The binder covers a mostly helical surface of a bacterial beta-lactamase, where a nonpolar patch lies between a cluster of acidic side chains and a pair of asparagines. It is a helical minibinder of 64 residues.

Target sequence: MTIDFYNAGMNFYETGKHKEAYEHLIQDDTNPKCAFALGVMYNNGDGIDRDLKKSTHYYIMAAEAGIVPAQVSVGFAYTNAIGVPQDFDKAVRYLKPAADAGEESAKVTLAEIYAMGKAGGTKADASKLIREVLSSSNSKEAMDIYNKYELDRA

Starting binder sequence: MSAFAYLRFQVRRLGRDDGLDDDDVDEIVAEARRGFSPDELLRFLSTGPPGDLASIRQALRRRR

Modelled complex:
Amino acid sequence: MTIDFYNAGMNFYETGKHKEAYEHLIQDDTNPKCAFALGVMYNNGDGIDRDLKKSTHYYIMAAEAGIVPAQVSVGFAYTNAIGVPQDFDKAVRYLKPAADAGEESAKVTLAEIYAMGKAGGTKADASKLIREVLSSSNSKEAMDIYNKYELDRA
Amino acid sequence: MSAFAYLRFQVRRLGRDDGLDDDDVDEIVAEARRGFSPDELLRFLSTGPPGDLASIRQALRRRR
């Protein structure tokens, strides 16, 4: 029987025993779910010293394994230089699979990057993504980008 | 800067176990829009909101 360090760690986390949560999650930190949880804990300083570089490192590990919330967090980190230098090419690399999986926030963030002309993107690329979001939801964030960058003319 | 989109994502993710529906999430993000500029929200998110929804909501209410 394999010890389920993720479930044990999360049980401790949810009951406020953050140091014990860390001690369990770190034992299987190549497990993408544990990596994602460690990313959150380093981001917040939950029972450990806050460390945005380690946070983004663990989010990257989880994102490369296909954890969609981690892909969103890594994209946000590269867009805004959180624990890593700003890099719009890398932000797009991690946001694309999250957007392809249907994550609305990833589509909105990609669209804004493209609307700014970053990562080789165009307003036409941005408009396509925003229209996808607006066809299925009343996203205020998507509407803001649509208006800010005048995407009706793209 | 998609700070409000990222906040919406985090509130939805953290609120799932608390039974928040989309209207609840919309109201929390609307509170943030009333209390933060995009740059202020980015700073808040970059300094790490707490790892739970109650702490996020408390921080947003202080900014009204």
């Amino acid at each position: 029987m394999t010890i389920d360090f993720y479930n044990a760690g999360m049980n401790f986390y949810e009951t406020g025993k953050h140091k014990e949560a860390y001690e369990h999650l770190i034992q299987d930190d190549t497990n993408p779910k544990c990596a994602f949880a460690l990313g959150v804990m380093y981001n917040n300083g939950d029972g450990i010293d806050r460390d945005l570089k380690k946070s983004t490192h663990y989010y990257i590990m989880a994102a490369e394994a296909g954890i969609v919330p981690a892909q969103v967090s890594v994209g946000f980190a590269y867009t805004n230089a959180i624990g890593v230098p700003q890099d719009f090419d890398k932000a797009v690399r991690y946001l694309k699979p999250a957007a392809d999986a249907g994550e609305e926030s990833a589509k909105v963030t990609l669209a804004e990057i493209y609307a700014m002309g970053k990562a080789g993107g165009t307003k036409a690329d941005a408009s396509k993504l925003i229209r996808e979001v607006l066809s299925s939801s009343n996203s205020k964030e998507a509407m803001d980008i649509y208006n800010k960058y005048e995407l009706d003319r793209a | 800067m998609s700070a409000f989109a990222y906040l919406r994502f985090q509130v939805r993710r953290l609120g799932r176990d608390d039974g928040l529906d989309d209207d609840d999430v919309d109201e929390i993000v609307a509170e943030a829009r009333r209390g933060f500029s995009p740059d202020e929200l980015l700073r808040f998110l970059s300094t790490g909101p707490p790892g739970d929804l109650a702490s996020i909501r408390q921080a947003l209410r202080r900014r009204r």

All structures and outcomes here are computed rather than measured, and real binding may differ. Each variant is made from, and compared with, the reference: the best design so far, initially the starting binder.

Problem: How does S2A, in the binder's first helix, affect recognition of the target?

Solution: Predicted recognition suffers, so the edit is dropped. Ser2 rests against target Thr109 and hydrogen-bonds to target Glu112 through both backbone and side chain. Alanine keeps the packing and the backbone bond but has no hydroxyl, a loss that may explain the result in this setting.

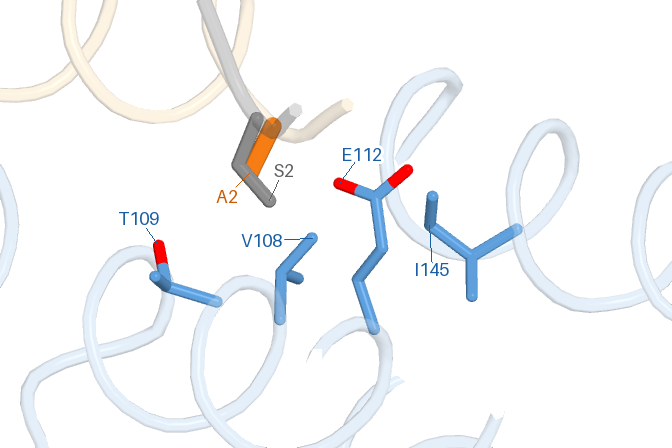
S2A is shown with the old side chain gray, the new one orange, and target residues, including Thr109 and Glu112, blue. In every panel, a dashed line is a polar contact in that particular model; a bond that most other predictions lack is treated as absent in the text.

Problem: If we swap in P50N, in a binder loop, does the binder hold the target any differently?

Solution: Yes, it is predicted to hold on better, and this variant becomes the reference. Pro50 only grazes target Asn44, whereas Asn50 hydrogen-bonds to target Asn43 and binder Gly51 gains a backbone bond to Asn44. A polar loop plausibly suits these amides. Elsewhere, binder Arg8 gains packing against target Glu141, although binder Ser46 loses its backbone bond to target Arg50 and binder Asp52 nears the like-charged target Asp46.

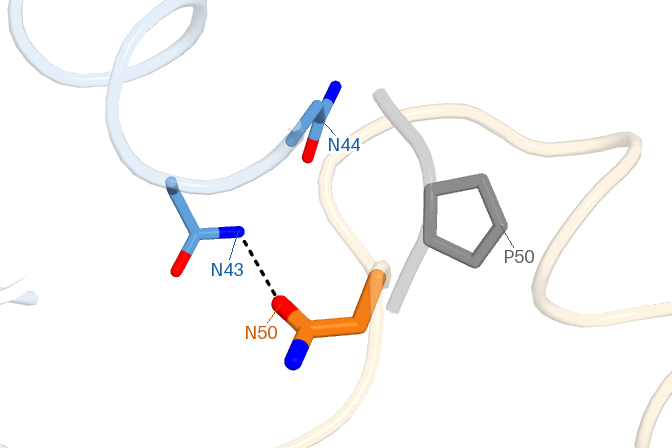
P50N is shown beside target Asn43 and Asn44, with the old binder overlaid.

Problem: Do Y6F in the first helix and R33E in the second strengthen or weaken the complex?

Solution: They greatly weaken the predicted complex and are discarded. In the reference, Tyr6 lies against target Val72, Ser73 and Phe76 and hydrogen-bonds to Ser73, while Arg33 forms salt bridges with target Glu141 and Asp144. The variant cannot be placed reliably. The missing hydroxyl, the reversed charge or both could be responsible.

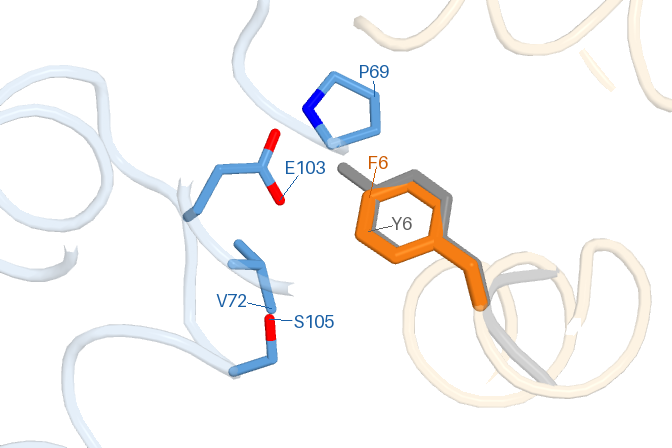
Y6F is shown with target Pro69, Val72, Glu103 and Ser105, with the old binder overlaid.

Problem: What does R13V, in the first helix, do to recognition?

Solution: Modelled recognition suffers badly, and the reference stands. Arg13 lies along target Phe36 and Pro69, while valine finds no lasting contact, probably because it is too short. Binder Arg8 and Leu45 also lose packing, and binder Asn50 loses its bond to target Asn43.

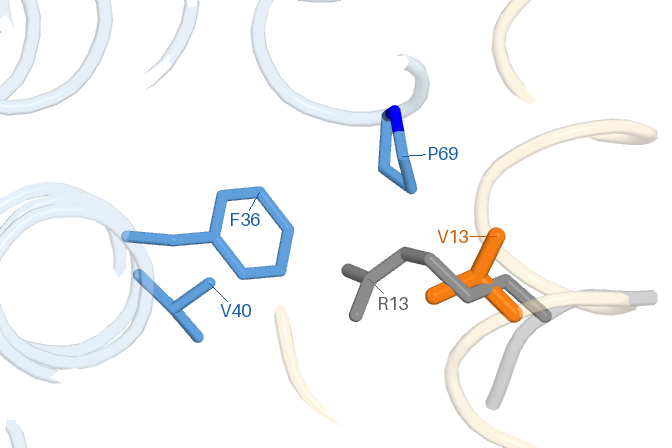
R13V is shown with target Phe36, Val40 and Pro69.

Problem: With R13P and the third-helix edit S46E, does the binder's hold change?

Solution: Yes, it loses much of its predicted hold, so neither edit stays. Pro13 gives up arginine's contacts and may distort the helix, while Glu46 touches target Ile82 as serine does. Binder Leu14 now meets target Met10, Tyr13 and Phe36, but binder Tyr6 loses its packing against target Val72 and its bond to Ser73. The two edits' effects cannot be separated.

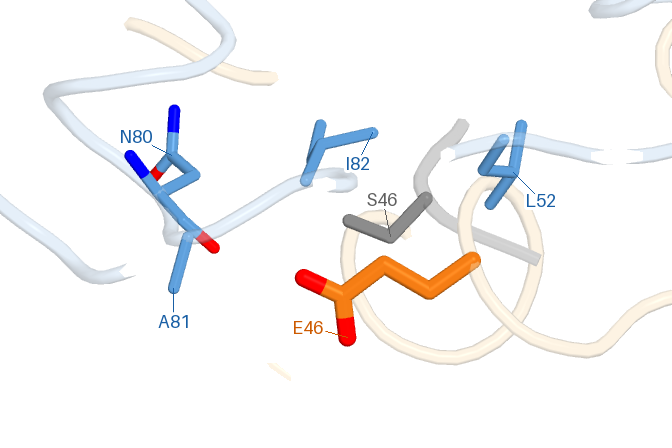
S46E is shown with target Leu52, Asn80, Ala81 and Ile82.

Problem: Does L45G, in the third helix, strengthen or weaken the complex?

Solution: It weakens the computed complex sharply and is dropped. Leu45 sits against target Phe76, and with glycine no dependable binding arrangement emerges. Glycine offers the ring no side chain and tends to loosen helices, either of which could matter.

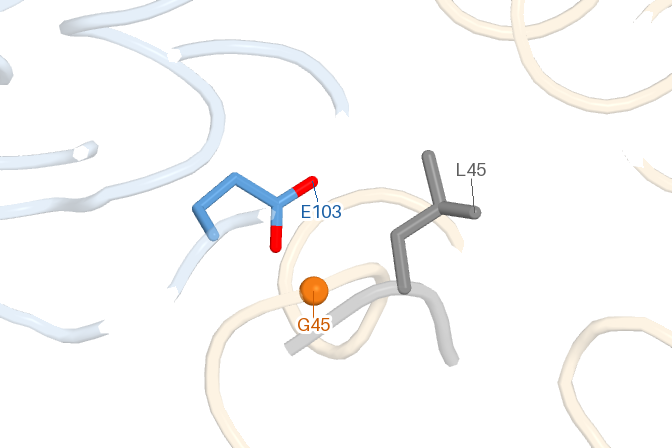
L45G is shown with target Glu103, with the old binder overlaid.

Problem: How do V29A in the second helix and L42D in the third affect recognition?

Solution: Recognition is expected to suffer greatly, and the reference stays. Val29 only brushes target Glu141, while Leu42 nestles against target Phe76 and Asn80. The variant's placement is uncertain. Burying a carboxylate beside an aromatic ring is probably costly, but V29A may contribute too.

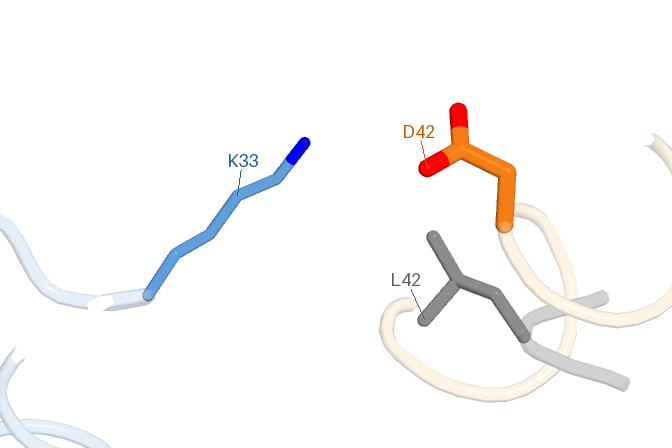
L42D is shown with target Lys33, with the old binder overlaid.

Problem: If we introduce F9S, in the first helix, along with S46G, does the binder hold on differently?

Solution: Yes, its modelled hold is far poorer, and both edits are set aside. In the reference, Phe9 fits against target Pro69, Val72, Glu103 and Ser105, and Ser46 touches target Ile82. The variant has no trustworthy position on the target, perhaps because it lacks the ring, has a more flexible third helix, or both.

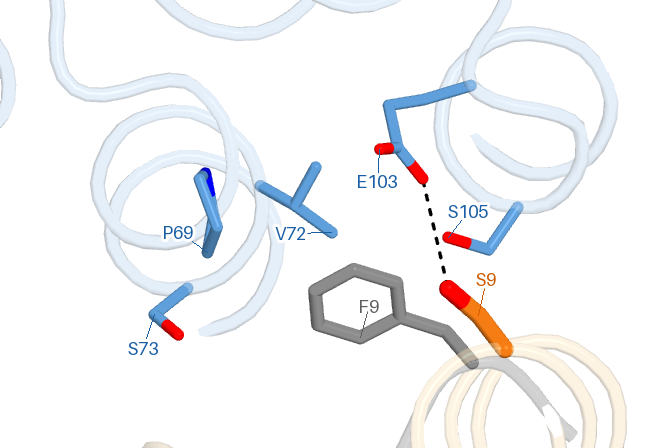
F9S is shown with target Pro69, Val72, Glu103 and Ser105.

Problem: Does F9A alone strengthen or weaken the complex?

Solution: It weakens the predicted complex greatly, so phenylalanine stays. Ala9 loses target Pro69 and scarcely reaches Val72, Glu103 and Ser105. Binder Ser46 regains its backbone bond to target Arg50, without making up the difference. Since alanine suits helices well, the likely cause is the space left by the ring.

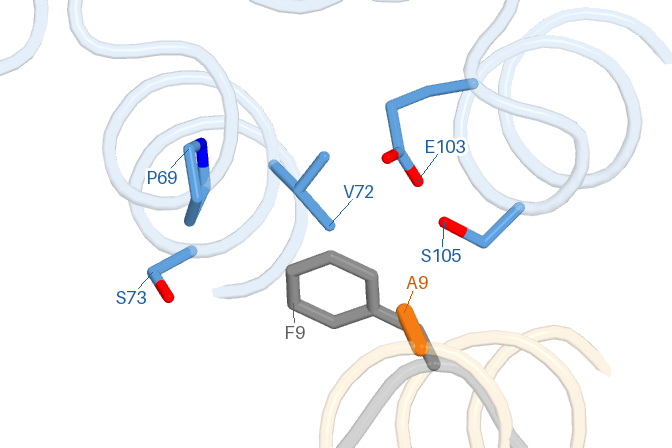
F9A is shown with target Pro69, Val72, Glu103 and Ser105.

Problem: What effect does M1Q, at the binder's amino terminus, have on recognition?

Solution: Computed recognition suffers, and methionine is retained. Met1 leans on target Lys148, whereas Gln1 instead makes a backbone hydrogen bond to target Glu112. Binder Arg8 also loses its packing against target Glu141. The new bond seems not to repay the lost packing.

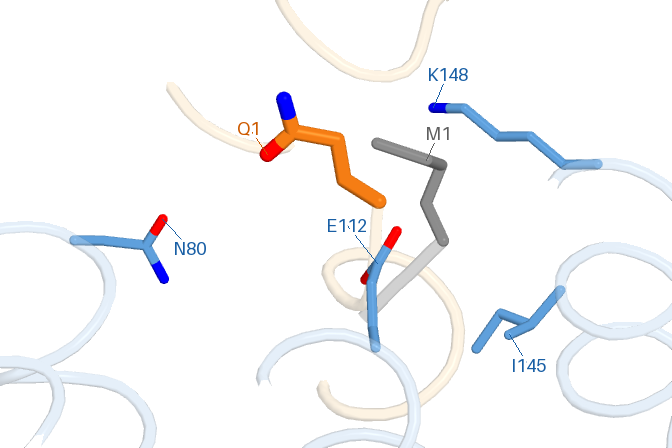
M1Q is shown with target Asn80, Glu112, Ile145 and Lys148.

Problem: If we swap in R8E, in the first helix, does the hold change?

Solution: Yes, the binder is predicted to lose much of its hold, and the edit is dropped. Arg8 lies against target Glu141 and forms a salt bridge with it. Glutamate would turn that attraction into repulsion, which may be why the variant cannot be placed with confidence.

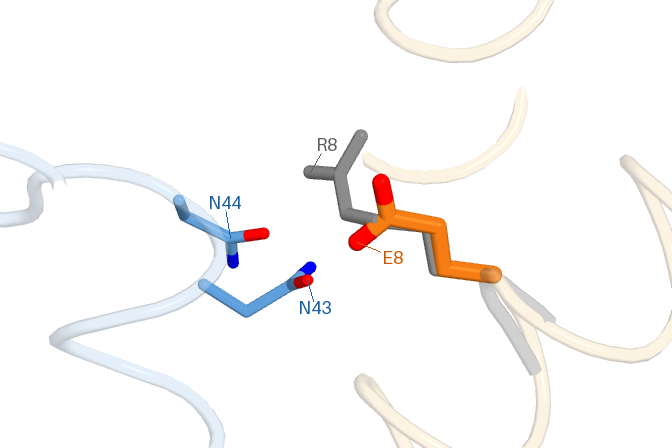
R8E is shown with target Asn43 and Asn44, with the old binder overlaid.

Problem: Do R33Q and L42R together strengthen or weaken the complex?

Solution: They weaken the modelled complex severely, and neither is kept. Gln33 touches target Lys140 and hydrogen-bonds to Glu141, but lacks arginine's salt bridges to Glu141 and Asp144. Arg42 keeps leucine's contact with target Asn80 and loses Phe76. Charge pairing and nonpolar packing disappear together, so either could account for the decline.

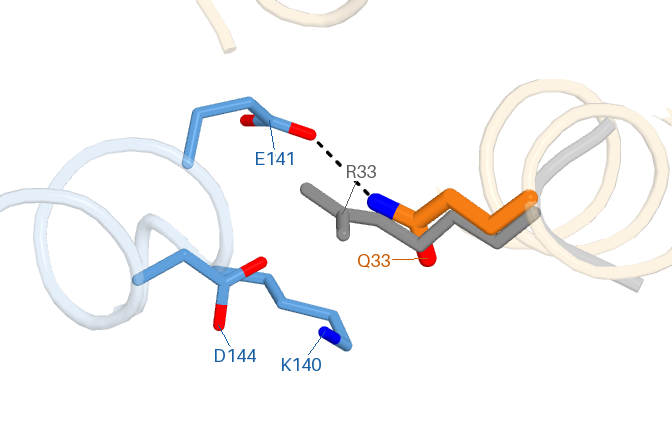
R33Q is shown with target Lys140, Glu141 and Asp144.

Problem: How does recognition respond to Y6L combined with L45F?

Solution: Predicted recognition falls steeply, leaving the reference unchanged. Tyr6 and Leu45 both contact target Phe76, and Tyr6 also bonds to target Ser73. The variant yields no reliable arrangement, suggesting that aromatic and aliphatic side chains cannot simply trade places here.

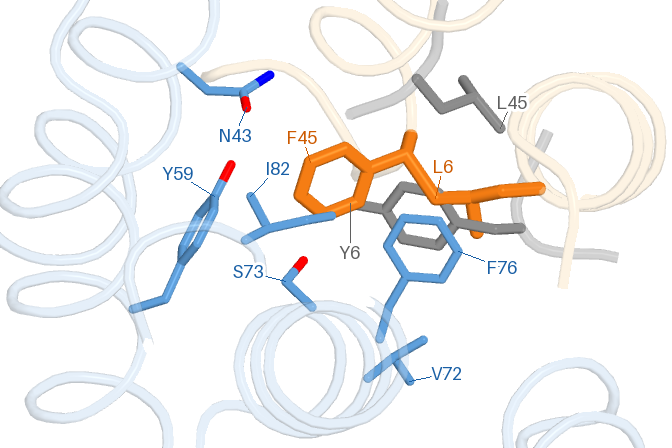
Y6L and L45F are shown with target residues including Val72, Ser73, Phe76 and Ile82.

Problem: With S2A and the fourth-helix edit R62A, does the binder hold on any differently?

Solution: Yes, it is expected to hold on better, and both edits join P50N in the reference. Ala2 loses serine's side-chain bond to target Glu112, keeps the backbone bond and gains packing against target Thr109. Neither Arg62 nor Ala62 has a lasting target contact. In the binder's loop, Asn50 trades its side-chain bond to target Asn43 for a backbone bond, Gly51 also bonds to Asn43, and Asp52 bonds to target Asn44. S2A alone fares worse in the starting binder, so R62A or the presence of P50N may matter, but the contacts do not show how.

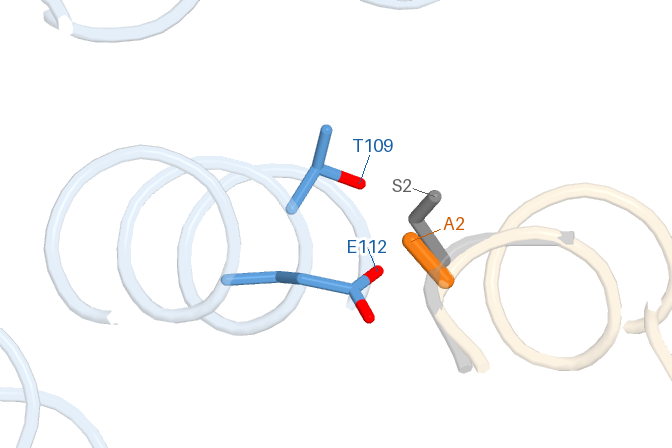
S2A is shown with target Thr109 and Glu112.

Problem: Does Y6T strengthen or weaken the complex?

Solution: It weakens the computed complex greatly and is discarded. Tyrosine's packing against target Val72, Ser73 and Phe76 is lost, along with its hydrogen bond. The binder sits differently, with Thr6 merely skimming target Val72, Glu103 and Ser105. Threonine has a hydroxyl too, but apparently lacks the necessary reach and bulk.

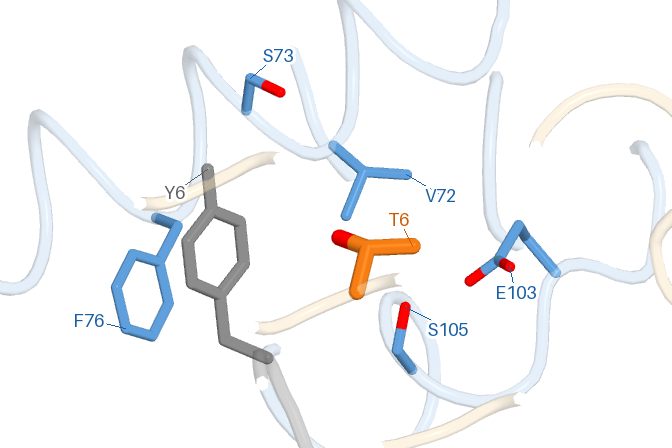
Y6T is shown with target Val72, Ser73, Phe76, Glu103 and Ser105.

Problem: What do the neighbouring edits L45F and S46E do to recognition?

Solution: Modelled recognition suffers heavily, and the reference stands. Leu45 and Ser46 meet target Phe76 and Ile82 respectively, whereas the variant has no dependable placement. Extra bulk and charge may fit this nonpolar patch poorly, although neither edit is ever tested alone.

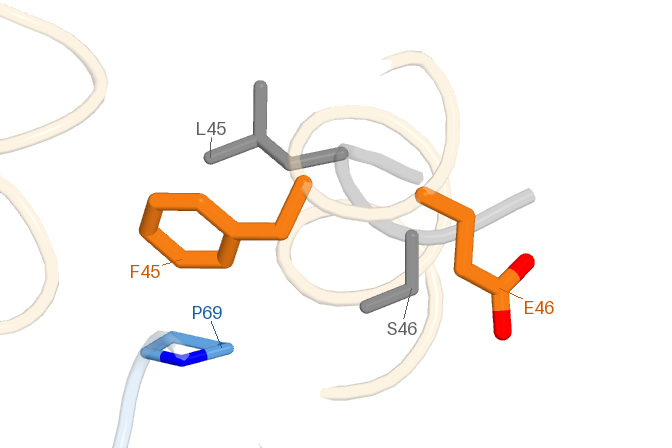
L45F and S46E are shown with target Pro69, with the old binder overlaid.

Problem: If we introduce A3V in the first helix and F44Y in the third, does the hold change?

Solution: Yes, the predicted hold is far weaker, and both edits are dropped. Val3 presses against target Phe76, which alanine hardly reaches, and Tyr44 grazes target Arg50, where phenylalanine has no lasting contact. Binder Leu45 gains a backbone bond to Arg50, but binder Arg8 and Arg33 lose packing against target Glu141 and Lys140 respectively. These mixed changes do not readily explain so large a decline.

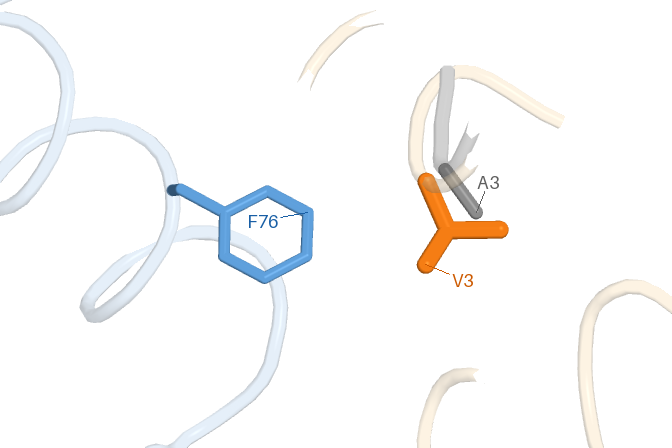
A3V is shown beside target Phe76.

The best design overall carries S2A, P50N and R62A, and is predicted to bind far better than the starting binder.

Final binder sequence: MAAFAYLRFQVRRLGRDDGLDDDDVDEIVAEARRGFSPDELLRFLSTGPNGDLASIRQALRARR

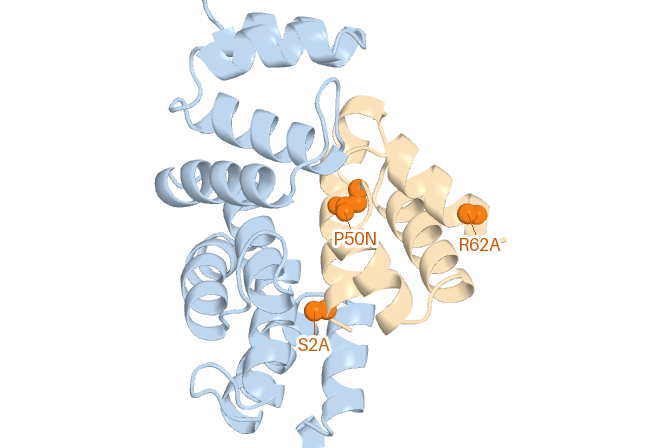
The final complex is shown with the target pale blue, the binder pale orange and the side chains that differ from the start as orange spheres.

The predictions favor a binder that covers the target's nonpolar patch with large, well-fitting side chains: Tyr6 against target Val72, Ser73 and Phe76, Phe9 against target Pro69 and Val72, and Leu42 and Leu45 around Phe76. Binder position 13 appears to need a long side chain, such as arginine, to reach target Phe36. The target's acidic Glu141 and Asp144 favor positive partners, with direct evidence for binder Arg8 and only paired edits supporting Arg33. Target Asn43 and Asn44 favor a hydrogen-bonding loop at binder positions 50 to 52, while the alanines at 2 and 62 are supported only together, alongside Asn50. The changes to avoid, by these predictions, are shrinking the aromatic anchors, setting acids opposite the acidic cluster, charging position 42, and putting glycine or proline into the contacting helices.